Substitutions in an antibody Fv against a Streptomyces jumonjinensis toxin

The target was the cytotoxic translational repressor of a toxin-antitoxin stability system from Streptomyces jumonjinensis.

Target sequence: MTWRVIIPTDFQQRIWDLPPGPRSALHDFVAERLRIDPHAATSPYGQDPGGPVQVRTAAVGPLITAWIVSAKSGDITLVELVHAG

Starting heavy and light variable domains, each numbered sequentially: VH: QVQLVQSGAEVKKPGSSVKVSCKASGGTFNSKLLSWVRQAPGQGLEWMGWIFLVKGIANYAQKFQGRVIITADESSNTAYMELNSLKSEDTAVYYCAKMPPPYKGVPSELEPKLKDIWGQGTMVTVSS VL: DIVLTQTPLSLPVSLGDQASISCRSSQSLVDSDGDTFLHWYLQKPGQSPKLLIYKASYRFSGVPDRFSGSGSGTDFTLKISRVEAEDLGVYFCSQGLDSSPITFGAGTKLELK

All structures and binding effects described here were predicted by computation, and none was measured.

Variant 1. Substituting heavy Lys55 to Arg in CDR-H2 and heavy Lys104 to Arg in CDR-H3 gave a design that ranked worse than the start. Both changes kept a positive charge while broadening the tip of the side chain. Neither design could be placed reliably on the target, so contacts offered no explanation. The start remained the running best.

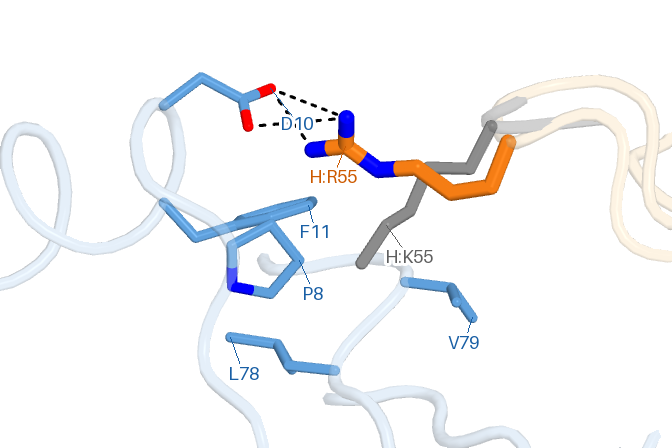
Heavy Lys55 to Arg near target Pro8, Phe11 and Val79, with the old binder laid onto the new pose (in close-ups, old side chain gray, new orange, target blue). In every panel, a dashed line is a polar contact in that particular model; the discussion ignores those that don't recur across predictions.

Variant 2. Heavy Leu114 to Phe in CDR-H3, with light Ser99 to Arg in CDR-L3, was predicted to be deleterious. Both side chains grew, but the binding mode was still uncertain and the loss could not be traced to either. The pair was discarded.

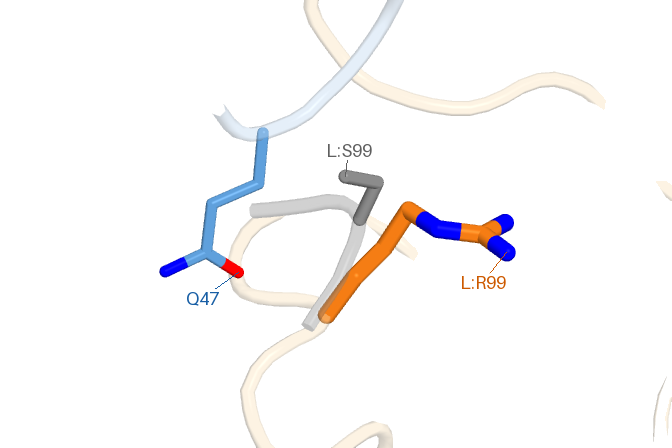
Light Ser99 to Arg near target Gln47, with the old binder laid onto the new pose.

Variant 3. With heavy Phe29 to Gln in CDR-H1 and heavy Lys104 to Pro, predicted affinity increased. A defined binding mode emerged, in which heavy Pro104 lay against target Tyr45 and hydrogen-bonded through its backbone to target Thr57, while heavy Gln29 only grazed target Arg14. Proline restricts a loop and offers a nonpolar ring to an aromatic partner, which may have helped, although the two substitutions were not separated. This became the running best.

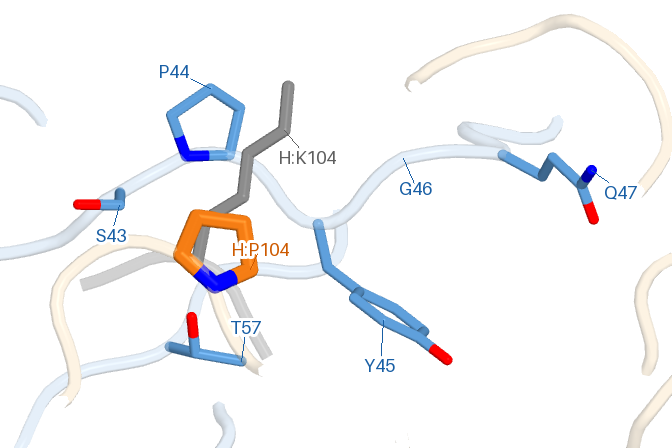
Heavy Lys104 to Pro beside target Tyr45, Thr57 and neighboring residues.

Variant 4. Heavy Pro104 to Lys, combined with heavy Lys113 to Tyr in CDR-H3, ranked far worse. Heavy Pro104 had engaged target Tyr45 and Thr57, and heavy Lys113 had rested on target Ala84; now the pose was no longer well defined. This was consistent with a useful role for proline, but the new tyrosine could also have been responsible. Neither change was kept.

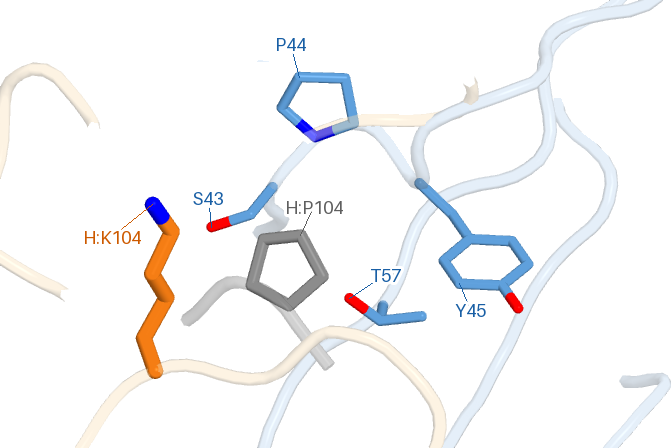
Heavy Pro104 to Lys near target Tyr45 and Thr57, with the variant laid onto the earlier pose.

Variant 5. Predicted binding was stronger after heavy Asn30 to Ser in CDR-H1. Both residues hydrogen-bonded to target Arg14 through the backbone, so the contact changes lay elsewhere. Heavy Thr28 gained a backbone hydrogen bond to the same arginine, heavy Leu110 reached target Pro62 and light Ser100 met target Gly46, while heavy Trp50 left target Val55. The smaller side chain may have let the loop settle better against the target helix. Serine was carried forward.

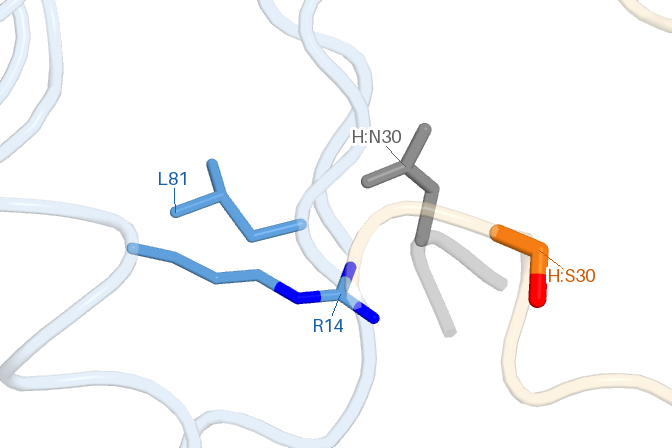
Heavy Asn30 to Ser near target Arg14 and Leu81.

Variant 6. Heavy Phe52 to Trp in CDR-H2 and heavy Gly105 to Trp in CDR-H3 together caused a large decrease in predicted affinity. Heavy Phe52 had nestled among target Tyr45, Val55, Ala66 and Val79, and heavy Gly105 had skimmed target Ser43, Ala58 and Ala59. With the tryptophans, no reliable pose remained. Either site may have lacked room for an indole ring, and the running best was unchanged.

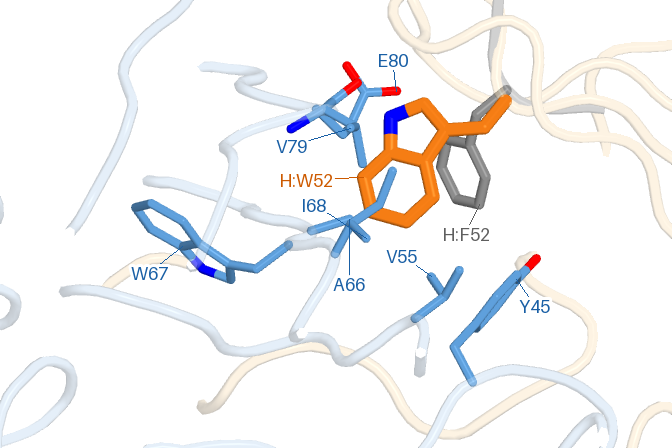
Heavy Phe52 to Trp near target Tyr45, Val55, Ala66 and Val79, with the variant laid onto the earlier pose.

Variant 7. Heavy Lys55 to Arg, this time alone, was predicted to be beneficial. Arginine lay on target Ile68, Thr77 and Val79, just as lysine had. Light Asp98 lost a backbone hydrogen bond to target Gly46, and light Ser100 lost contact with that glycine. The contacts did not explain the gain, though a flat guanidinium group might cover this largely nonpolar patch better. Arginine was retained, having fared differently in variant 1, where both the background and an accompanying substitution differed.

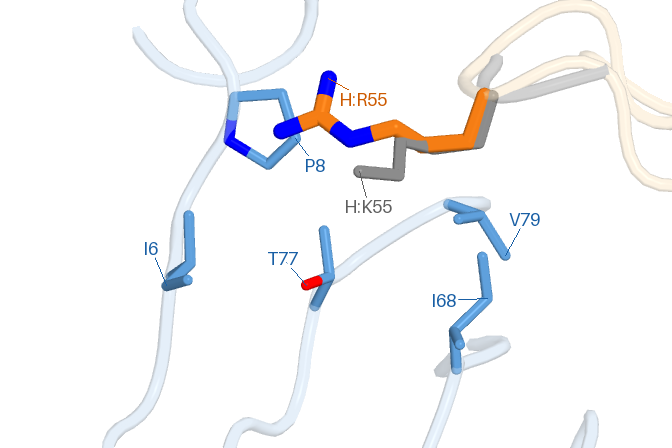
Heavy Lys55 to Arg beside target Ile68, Thr77 and Val79.

Variant 8. Heavy Leu110 to Ile in CDR-H3 ranked far worse. Both isomers contacted target Ile64 and Ala84, but heavy Val106 came away from target Ala59 and heavy Arg55 from target Thr77. Isoleucine branches closer to the backbone and may have shifted the loop, although these modest changes hardly accounted for the size of the loss. Leucine stayed.

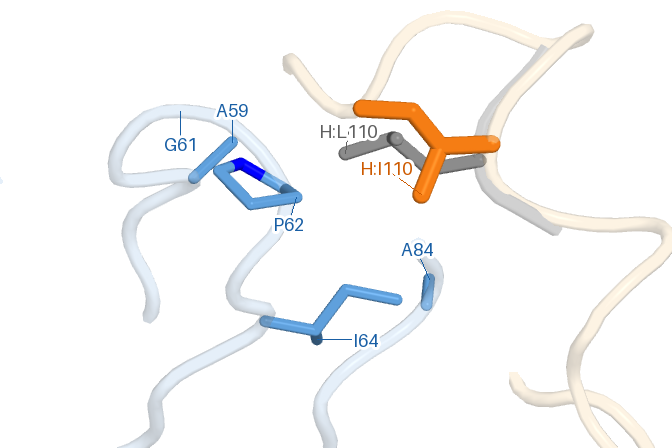
Heavy Leu110 to Ile near target Pro62, Ile64 and Ala84.

Variant 9. Heavy Lys32 to Tyr in CDR-H1 made predicted binding much weaker. Lysine had contacted target Phe11 and made a backbone hydrogen bond to target Glu80, while sitting near the like charge of target Arg14. Tyrosine kept both contacts, removed that charge, and both touched and hydrogen-bonded to the arginine. However, heavy Gln29 and Ser30 lost their hold on target Arg14, and heavy Glu74 was no longer near the like-charged target Asp10. The ring appeared to gain its contacts at the expense of the surrounding loop, and it was rejected.

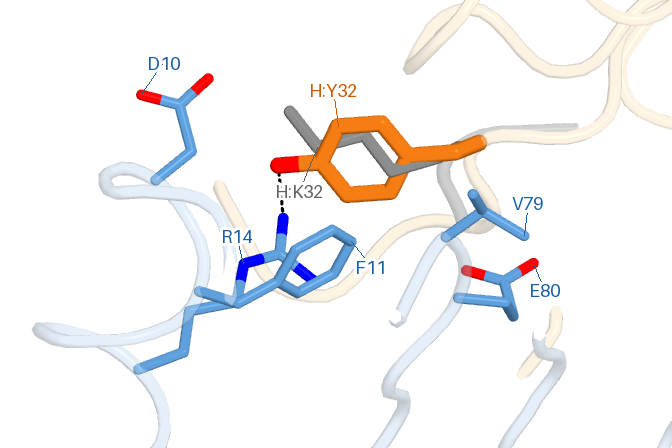
Heavy Lys32 to Tyr among target Phe11, Arg14 and Glu80.

Variant 10. Predicted affinity decreased sharply with heavy Thr28 to Trp in CDR-H1. Threonine had made a backbone hydrogen bond to target Arg14, whereas the variant could not be positioned with confidence. Tryptophan has the same backbone groups, so its bulk or its effect on loop shape was the likelier cause. It was not adopted.

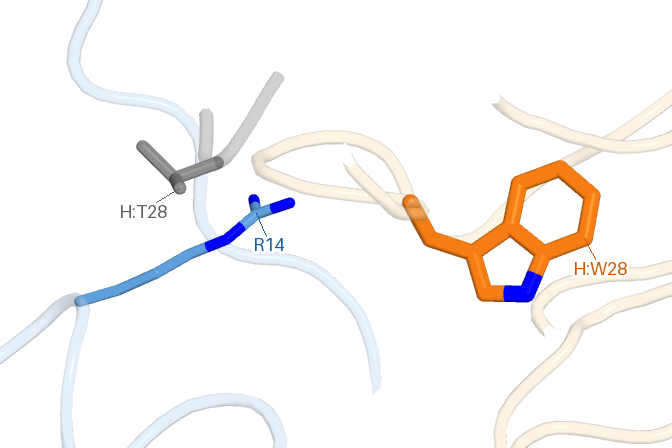
Heavy Thr28 to Trp near target Arg14, with the variant laid onto the earlier pose.

Variant 11. Heavy Gly105 to Tyr was predicted to be strongly deleterious. Glycine had made only glancing contact with target Ser43 and Ala59, yet replacing it left the pose unresolved. The loop may have needed the small size of glycine or its unusual backbone freedom, either of which could also explain variant 6. Glycine was kept.

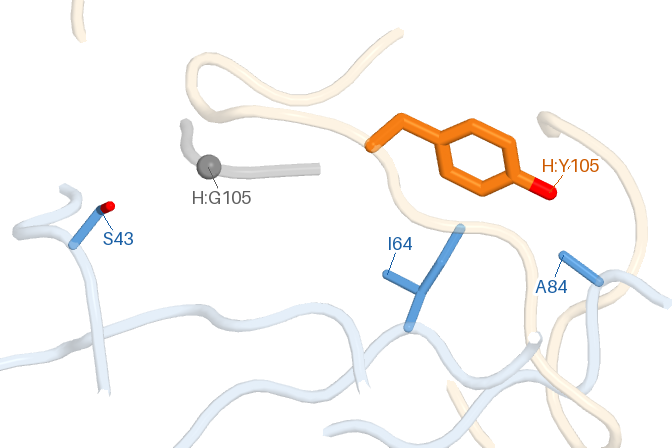
Heavy Gly105 to Tyr near target Ser43, Ile64 and Ala84, with the variant laid onto the earlier pose.

Variant 12. Heavy Thr28 to Asn, with heavy Tyr103 to Phe in CDR-H3, ranked better. Heavy Asn28 preserved the backbone hydrogen bond to target Arg14. Heavy Phe103 kept the contacts of tyrosine with target Tyr45, Thr57 and Ile64 and added one with target Glu80. Removing the hydroxyl may have let the ring sit more closely on these strands, but the credit could not be divided. Both substitutions entered the running best.

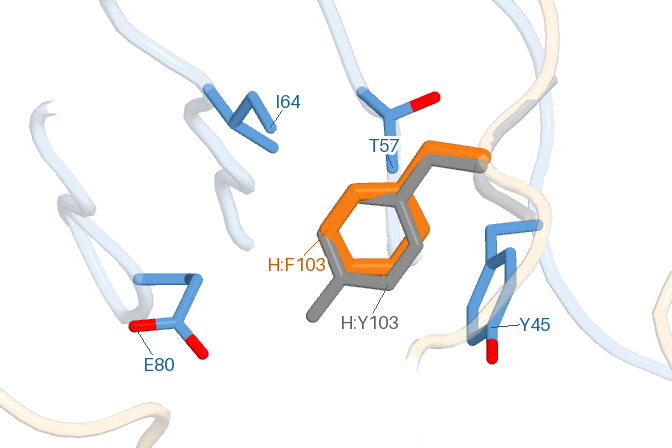
Heavy Tyr103 to Phe among target Tyr45, Thr57, Ile64 and Glu80.

Variant 13. For heavy Gly105 to His with light Pro101 to Met in CDR-L3, predicted binding was far weaker. Heavy Gly105 had brushed target Ser43 and Ala59, and light Pro101 had leaned on target Gln47; afterward the binding mode was uncertain. A ring at heavy position 105 again accompanied a large loss, though removing a loop-stiffening proline may have contributed. Both changes were dropped.

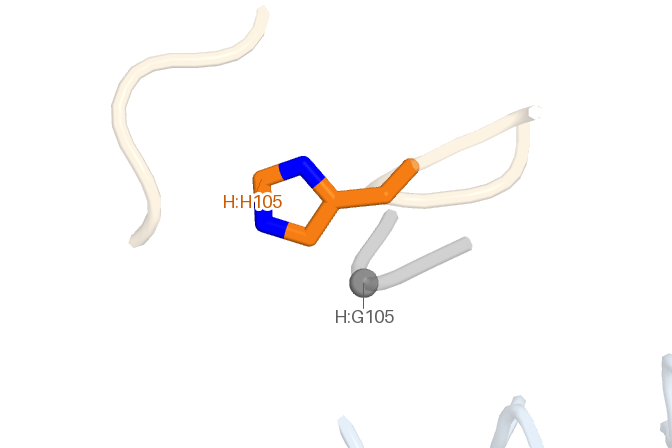
Heavy Gly105 to His, with no target residue close enough to be drawn.

Variant 14. Light Ser99 to Gly increased predicted affinity. Serine had made no consistent target contact, whereas glycine lightly touched target Tyr45 and Gly46. Light Asp98 regained its backbone-to-backbone hydrogen bond with target Gly46, while heavy Pro104 lost its bond to target Thr57. Removing the side chain plausibly allowed the two main chains to approach each other. This variant became the running best.

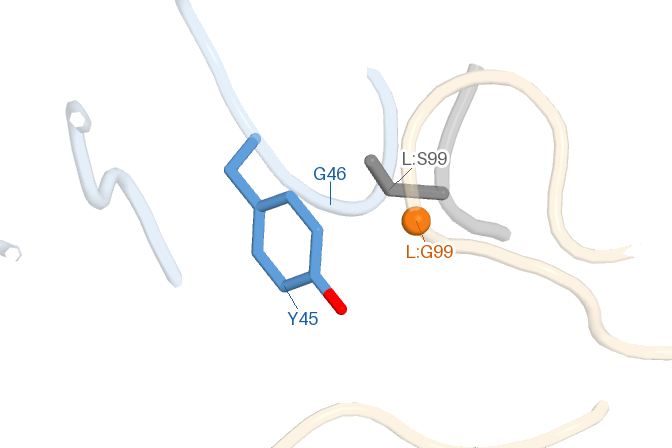
Light Ser99 to Gly beside target Tyr45 and Gly46.

Variant 15. Heavy Phe103 to Gln ranked far worse. The ring had spanned target Tyr45, Thr57, Ile64 and Glu80, and without it no dependable pose was found. A flexible polar amide probably could not replace the broad aromatic surface that tyrosine and phenylalanine had both supplied. Phenylalanine was retained.

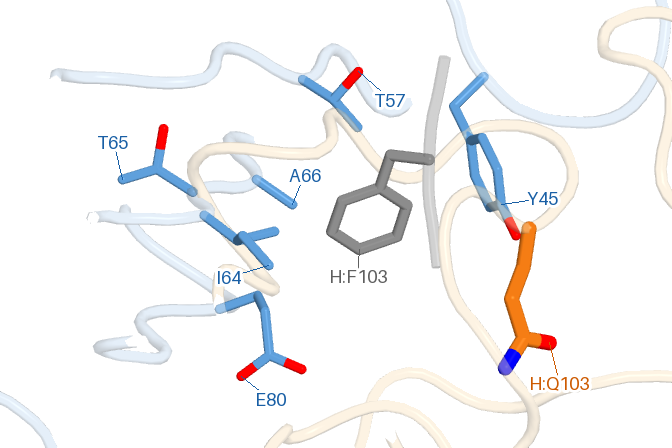
Heavy Phe103 to Gln near target Tyr45, Thr57, Ile64 and Glu80, with the variant laid onto the earlier pose.

The best design overall was variant 14, which ranked far better than the start and had a confidently predicted interface. It carried heavy Thr28 to Asn, Phe29 to Gln, Asn30 to Ser, Lys55 to Arg, Tyr103 to Phe and Lys104 to Pro, together with light Ser99 to Gly.

Final sequence: VH: QVQLVQSGAEVKKPGSSVKVSCKASGGNQSSKLLSWVRQAPGQGLEWMGWIFLVRGIANYAQKFQGRVIITADESSNTAYMELNSLKSEDTAVYYCAKMPPPFPGVPSELEPKLKDIWGQGTMVTVSS VL: DIVLTQTPLSLPVSLGDQASISCRSSQSLVDSDGDTFLHWYLQKPGQSPKLLIYKASYRFSGVPDRFSGSGSGTDFTLKISRVEAEDLGVYFCSQGLDGSPITFGAGTKLELK

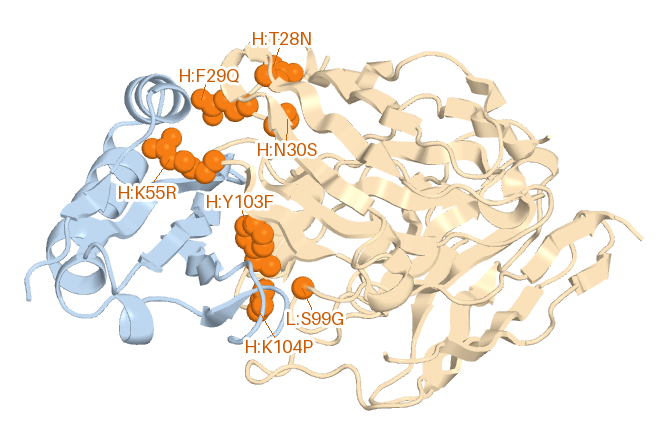
The final complex, with the target pale blue, the binder pale orange and side chains that differ from the start as orange spheres.

The predictions favored a binder that covered the target's strands with closely fitting, mostly nonpolar side chains. In CDR-H3, this meant an aromatic ring at heavy 103 over target Tyr45, Thr57 and Ile64, proline at heavy 104 against target Tyr45, and leucine at heavy 110 by target Ala84. In CDR-H2, heavy Phe52 lay on target Val55, Ala66 and Val79, and arginine was preferred to lysine at heavy 55, over target Ile68, Thr77 and Val79. Heavy Trp50, Val54 and Ile57 extended this surface but were never varied.

Around that core, the predictions favored backbone hydrogen bonds and compact residues beside them: small polar side chains at heavy 28 and 30 near target Arg14, and glycine at light 99, next to the bond between light Asp98 and target Gly46. Heavy Lys32, against target Phe11 and Glu80, was preferred to tyrosine despite the nearby like charge. They disfavored large rings at heavy 28, 32 and 105, isoleucine at heavy 110, and glutamine at heavy 103.